The target is the HTH-type transcriptional regulator BetI.

Target sequence: MPKIGMEAVRKSALIHATIAEIGEAGTLDVTVSRIAKRAGMSSALAHHYFGSKEQMFLETMRFVLRQYGAAVRTNLAQAKTPQERIRAITDSSFDSSQFEREVIAAWLNFYVRALRSSETRRLLQIYARRLQSNLLHDLRKLLDDDCAEAAAQGLAALIDGFYIRAALQDSVPERERIKSMVGDYLNFWLERAHDGH

Starting nanobody, numbered sequentially: EVQLVESGGGLVQPGGSLRLSCAASHFFISDVDMSWVRQAPGKGLEWIGRIDTAGATKYNPSLKSLVTISRDNSKNTLYLQMNSLRAEDTATYYCATGADEKVISPDDGYWGQGTTVTVSS

Co-folded model of the target and the binder:
């Protein structure tokens, strides 16, 4: 048996190093050797834990998705009204721990990999369905079904758009302004519904 | 390059309270069971408690009423709150990965360098 806690920590260190390598290099061609070196272990040990570069990236993606889910749950715990709950969900994508260079780069890497990896695509589809479902839960309390569906899809697309634009680094508003712009989009839907169907 | 750094130790009067911190680097404490262990001068290692990845805690029964373990995953930091401190609580306090009620070894897992707490009137 490995030492208590060593395997879990080493796997976590490899995931941490994978995110950092993606963010530092800005490259899609990240190698197991560079990741292992950053994590302070040999390539052979890294392969022992994950088997392949592809599996290492999948596990990294699963981690990023778990952290996103935890951020959403944390923000929802403070929200009381349907409007507050929708804002808690959309704001979670732009919290400091989520909207930072390395994490943004990781998300873009995942989207690119999904073009050729059914496993990666499946994970992104799960994320997309959960985001849609979470938004619709509260949007349907405020809008009719057709409008709620359209608003949810628009909010998701807007979040994705700001992540893509953040990769350019020179043209992205600050996080709080992005949150405000996303909120204005939601308010457009709410005002439309208030003024009539 | 995994690193654990404890802080918050010092001199405190009997009956006082103290909160220790353990900052983790180059891994995520959200994925790992974390423990606090202490060593009084001239004594062996004593397990204080553990917090698992789900947030559930378990404590040394003799210390259970005096301590609380918590963590903040967003700051990657583990905490130990100690209350009603006594002279026998004077020790070096360590955070560690994976240490267990039955098995405490510095050769297992990752350990910090420790922070010293002195309880003295």
């Amino acid at each position: 048996m490995p030492k208590i806690g060593m395997e879990a920590v080493r796997k976590s260190a490899l995931i941490h190093a994978t995110i950092a390598e993606i963010g530092e290099a800005g490259t899609l061609d990240v190698t197991v050797s560079r990741i292992a070196k950053r994590a302070g272990m040999s390539s052979a040990l890294a392969h022992h834990y994950f088997g392949s570069k592809e599996q290492m990236f999948l596990e990294t993606m699963r981690f990023v998705l778990r952290q996103y889910g935890a951020a959403v749950r944390t923000n929802l715990a403070q929200a009381k009204t349907p409007q507050e709950r929708i804002r808690a969900i959309t704001d979670s994508s732009f919290d400091s721990s989520q909207f930072e260079r390395e994490v943004i780069a990781a998300w873009l890497n995942f989207y690119v990999r999904a073009l050729r990896s059914s496993e990666t695509r499946r994970l992104l589809q799960i994320y997309a369905r959960r985001l849609q479902s979470n938004l619709l839960h509260d949007l349907r309390k405020l809008l009719d079904d057709d409008c709620a569906e359209a608003a949810a899809q628009g909010l998701a697309a807007l979040i994705d758009g700001f992540y893509i634009r953040a990769a350019l680094q020179d043209s992205v508003p600050e996080r709080e302004r992005i949150k405000s712009m996303v909120g204005d989009y939601l308010n457009f839907w709410l005002e439309r519904a208030h003024d009539g169907h | 390059e995994v690193q654990l750094v404890e802080s918050g130790g010092g001199l405190v009067q009997p009956g006082g309270s103290l909160r220790l911190s353990c900052a983790a680097s180059h891994f995520f404490i959200s994925d790992v069971d974390m423990s606090w262990v202490r060593q009084a001068p001239g004594k062996g290692l004593e397990w204080i408690g553990r917090i698992d990845t789900a947030g559930a805690t378990k404590y040394n029964p003799s210390l259970k009423s005096l301590v609380t373990i918590s963590r903040d995953n967003s700051k990657n930091t583990l905490y130990l709150q100690m209350n009603s401190l006594r002279a026998e609580d004077t020790a070096t306090y360590y955070c560690a990965t994976g240490a267990d009620e039955k098995v405490i070894s510095p050769d297992d897992g990752y350990w910090g360098q420790g922070t010293t707490v002195t309880v003295s009137s």

All structures and binding effects here are computed predictions that only experiments could confirm.

What do H26G and D108S do to the starting nanobody? Their predicted effect is positive, and both enter the baseline. In CDR1, position 26 only grazes target A13 and H16 before and after, while position 108 in CDR3 shifts its faint contact from target K3 and I4 to M6. These contacts do not explain the gain.

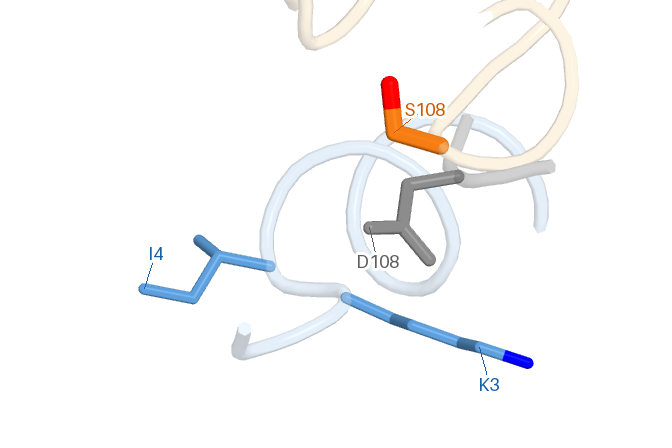
D108S near target K3 and I4, with the old side chain gray, the new one orange and target residues blue. These views use one predicted model apiece and draw its polar contacts as dashes; the text follows the consensus of the predictions, so the two can differ.

How do the CDR3 edits P106R and Y110Q fare? The predicted effect is strongly positive, so both are kept. R106 brushes target K3, where proline had no steady contact. Q110 still packs against target M6 but gives up V9. Nearby, binder S108 now rests on target I4, and binder G109 gains backbone hydrogen bonds to target K3 and I4. This closer fit probably explains the improvement, though neither edit is tested alone.

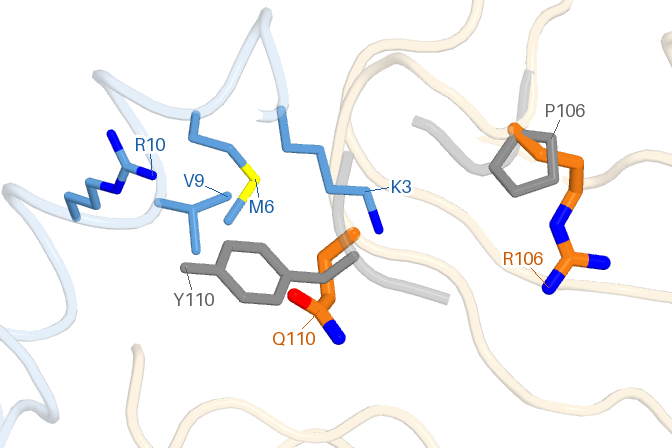
Y110Q and P106R with target K3, M6, V9 and R10.

What if CDR1 takes G26E and F27R? This step has a strongly negative predicted effect, and the baseline stays. Binder F27 lay against V9, S12 and A13 on a target helix, whereas the variant cannot be placed reliably. Arginine may suit that largely nonpolar patch poorly, and glutamate at 26 may contribute.

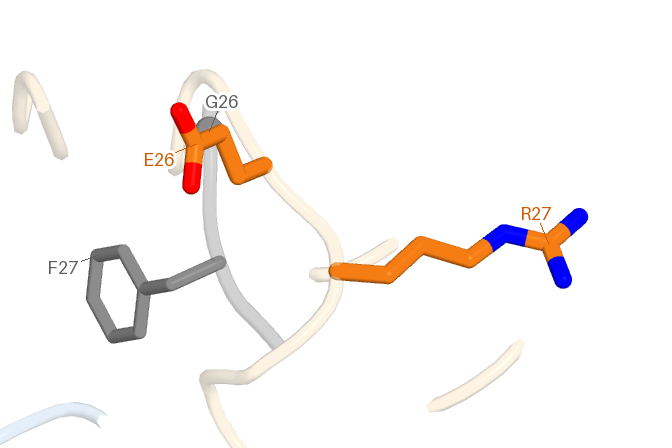
F27R and G26E, with the old binder laid onto the new pose and no target residue close enough to draw.

What follows from D107W and S108V in CDR3? The predicted effect is strongly negative, so neither is kept. W107 packs against target I4 and G5 but lacks the aspartate's backbone hydrogen bond with I4, and position 108 moves from I4 to target K3. The new packing seems a poor substitute for the original alignment.

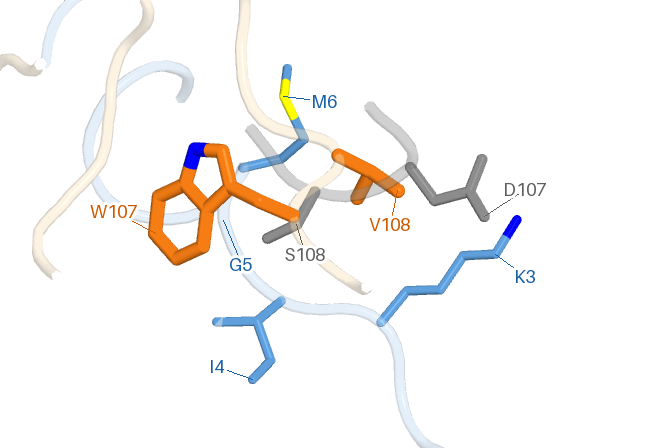
S108V and D107W beside target K3, I4, G5 and M6.

How does CDR1 respond to F28I and S30T? With a strongly negative predicted effect, the pair is dropped. Binder F28 contacted target I15, H16, I19 and F63 and made a backbone hydrogen bond to S12, while binder S30 hydrogen-bonded to target Q67. The new pose is uncertain, but isoleucine plausibly cannot cover the same surface as the ring.

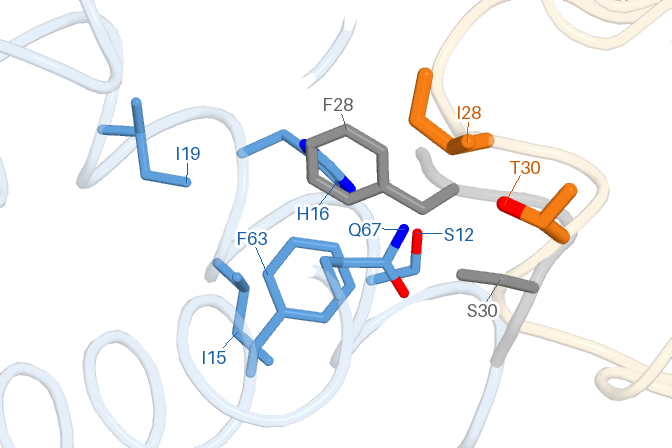
F28I and S30T with target S12, I15, H16, I19, F63 and Q67.

What comes of K102S and Q110Y in CDR3? The predicted effect is negative, leaving the baseline unchanged. Position 102 has no steady contact either way. Tyrosine regains target V9, but binder S108 loses its packing and G109 its hydrogen bonds, suggesting that the ring unsettles its neighbors.

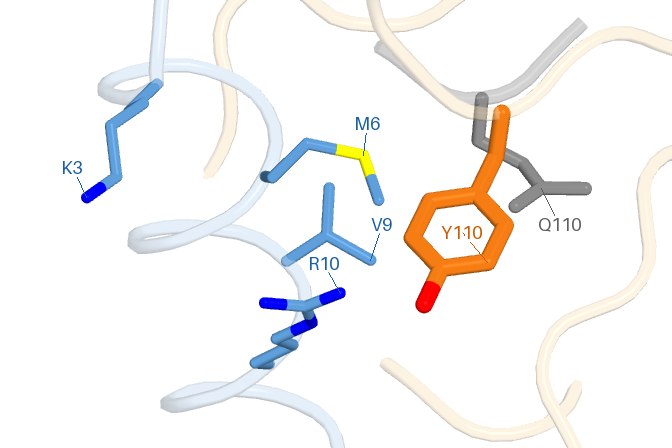
Q110Y among target K3, M6, V9 and R10.

And if CDR3 carries S108M and G109F? The step is negative in predicted effect and is set aside. F109 keeps the backbone bond with target I4 and packs against K3, M6, V9 and R10, but loses the bond to K3. Binder M108 only skims the target, and Q110 leaves target M6. The added bulk may displace more useful contacts.

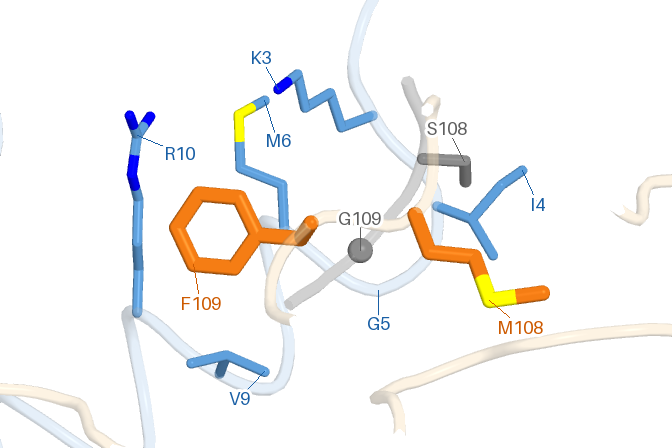
G109F and S108M with target K3 through M6, V9 and R10.

Where do F28S and D107I lead? They give a strongly negative predicted effect, and the baseline holds. The edits remove the CDR1 ring from its hydrophobic patch and replace a CDR3 residue whose backbone paired with target I4. No dependable pose emerges, and either edit could be responsible.

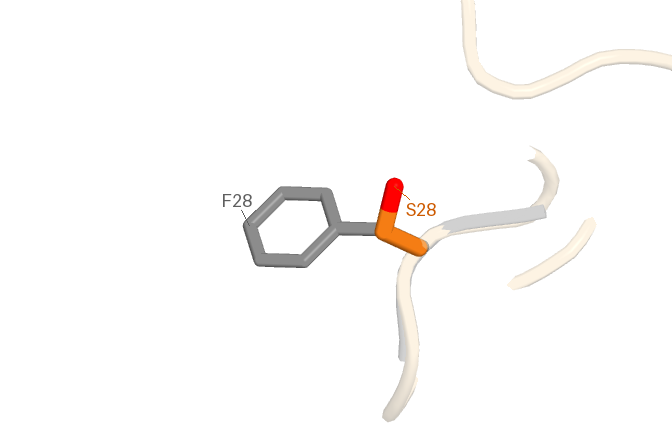
F28S, with the old binder overlaid on the new pose and no target residue within drawing range.

What happens when I104V accompanies Q110Y? The predicted effect is negative, so both are discarded. Position 104 in CDR3 makes no lasting contact with either side chain. Y110 again reaches target V9, apparently at the expense of binder S108's packing on target I4 and binder G109's bond to target K3.

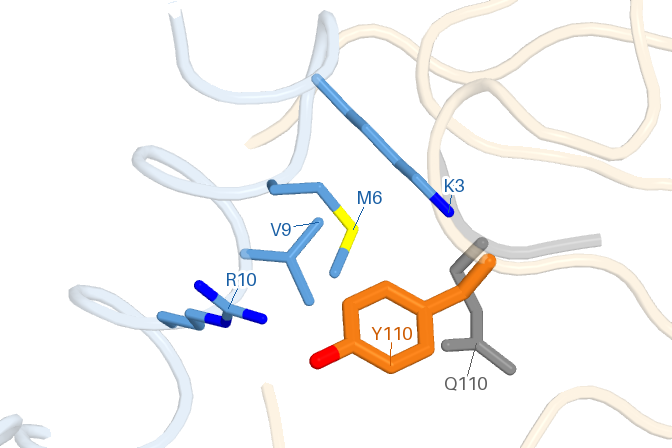
Q110Y beside target K3, M6, V9 and R10.

How do two leucines, F28L and G109L, compare with the baseline? Their predicted effect is strongly negative, and neither carries forward. With no trustworthy pose, the reasons are tentative. Leucine at 28 is hydrophobic but lacks the broad aromatic face, and at 109 it may crowd the backbone bonds to target K3 and I4.

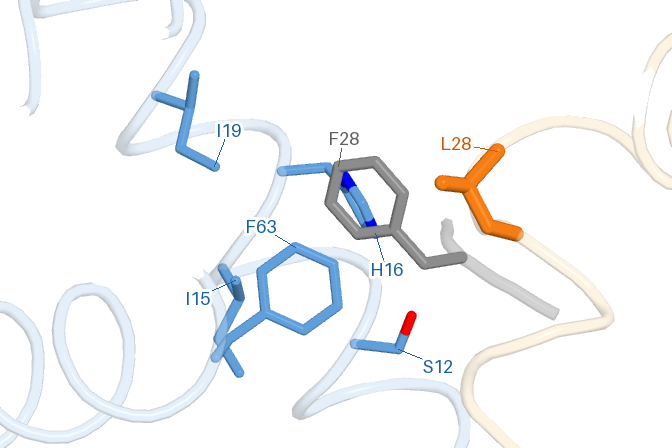
F28L with target S12, I15, H16, I19 and F63.

What does the CDR1 edit D31F do alongside Q110Y? The predicted effect is strongly negative, and the baseline stands. F31 keeps contact with target F63 and adds S12 and I15, but forfeits the salt bridge to target R66. With Y110, binder S108 and G109 again lose their hold, so losses in both loops probably add up.

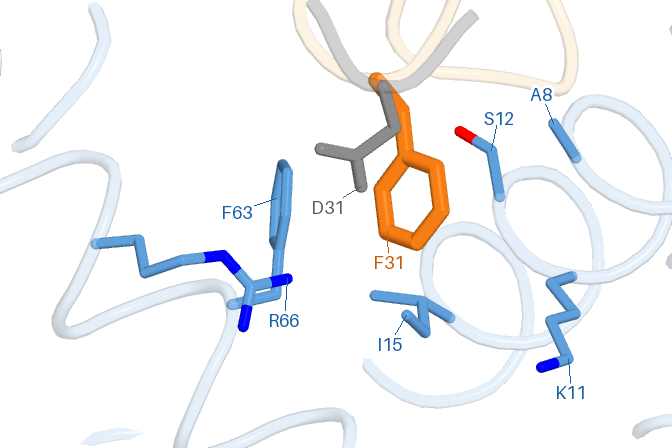
D31F among target A8, K11, S12, I15, F63 and R66.

What if D31F is paired with D107S instead? This step is also dropped, with a negative predicted effect. F31 lies against target K11, S12, I15 and F63 without the salt bridge, while S107 loses the backbone bond with target I4 and merely brushes K3. Extra packing does not appear to repay the lost polar interactions.

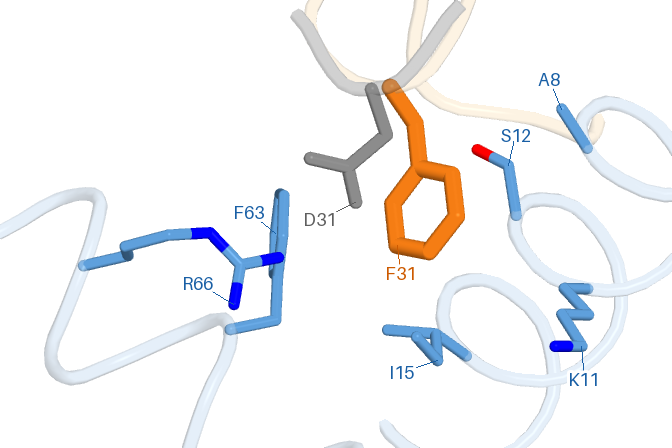
D31F with target A8, K11, S12, I15, F63 and R66.

What is the result of A99L with Q110Y? A negative predicted effect leaves the baseline in place. Neither residue at CDR3 position 99 steadily touches the target. Y110 adds target V9, while binder S108's packing and G109's hydrogen bonds disappear. This recurring pattern makes tyrosine the likelier cause.

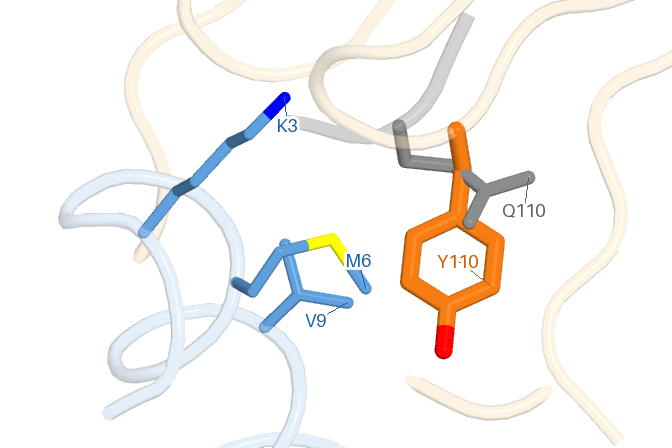
Q110Y near target K3, M6 and V9.

How does the binder fare with S30M and S108Y? The predicted effect is positive, and both join the baseline. M30 trades a hydrogen bond to target Q67 for packing against F63, R66 and Q67. Y108 keeps target I4 and adds G5. Flexible methionine and flat tyrosine probably cover more surface than the serines did, though their shares cannot be separated.

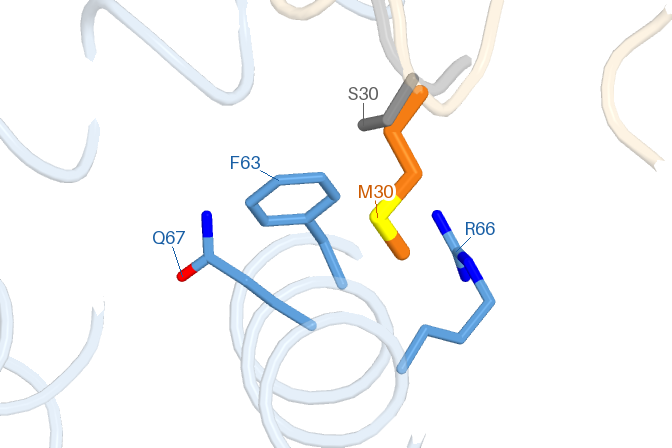
S30M beside target F63, R66 and Q67.

What about D31E with G109I? The pair is rejected, its predicted effect strongly negative. Binder D31 formed the salt bridge with target R66, and binder G109 bonded to target K3 and I4, but the variant has no reliable placement. Glutamate's extra length may spoil the geometry despite its matching charge, or branched isoleucine may strain CDR3.

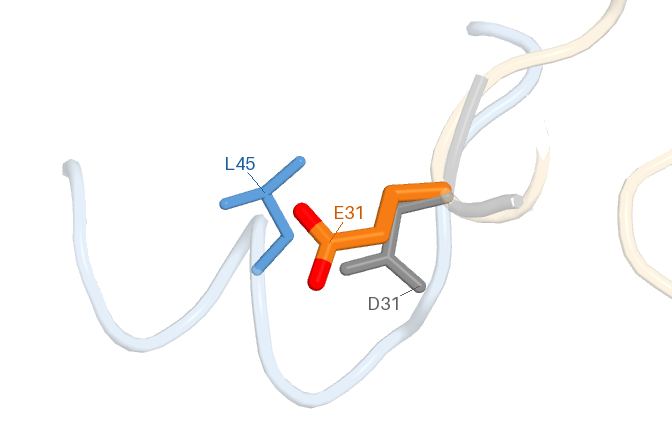
D31E with target L45, the old binder laid onto the new pose.

What do M30S and Q110Y, both returns to starting residues, change? The predicted effect is negative, so neither is adopted. S30 only grazes target F63 and Q67, Y110 adds target V9, and binder E1 gains a backbone bond with target R38. Binder positions 108 and 109 lose no contacts this time, so the missing methionine packing may matter, while any cost of tyrosine goes unexplained.

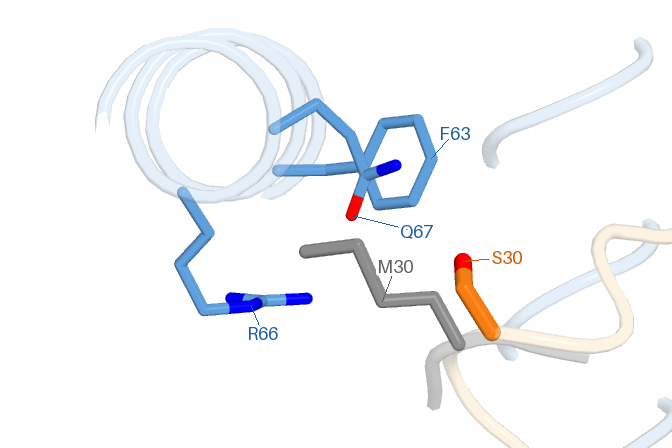
M30S beside target F63, R66 and Q67.

The best design overall carries H26G, S30M, P106R, D108Y and Y110Q. Its interface is confidently modelled, and the predicted effect relative to the start is strongly positive.

Final sequence: EVQLVESGGGLVQPGGSLRLSCAASGFFIMDVDMSWVRQAPGKGLEWIGRIDTAGATKYNPSLKSLVTISRDNSKNTLYLQMNSLRAEDTATYYCATGADEKVISRDYGQWGQGTTVTVSS

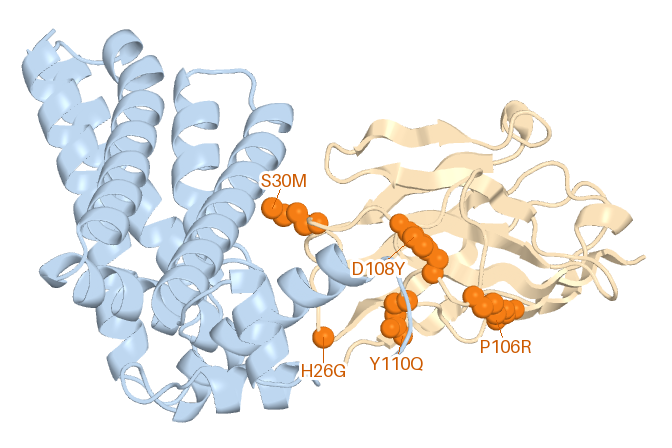
The final complex, with the target pale blue, the binder pale orange and side chains that differ from the start as orange spheres.

Against BetI, the predictions favor a binder that covers the helices with CDR1 and pairs CDR3 with the N-terminal loop. In CDR1, that means phenylalanine at 27 against target V9, S12 and A13, and another at 28 against target I15, H16, I19 and F63. Methionine at 30 adds packing around target F63, and aspartate at 31 supplies the salt bridge to target R66. Binder V2, V32 and T97 support these with compact side chains around target V9.

In CDR3, the predictions favor aspartate at 107 and glycine at 109 for backbone bonds with target I4, tyrosine at 108 over target I4 and G5, and glutamine at 110 against target M6. They disfavor removing either CDR1 phenylalanine, replacing the aspartates at 31 or 107, adding bulk at 109 and placing tyrosine at 110, although each lesson rests on paired edits. Extra packing appears to help when the backbone bonds and salt bridge survive.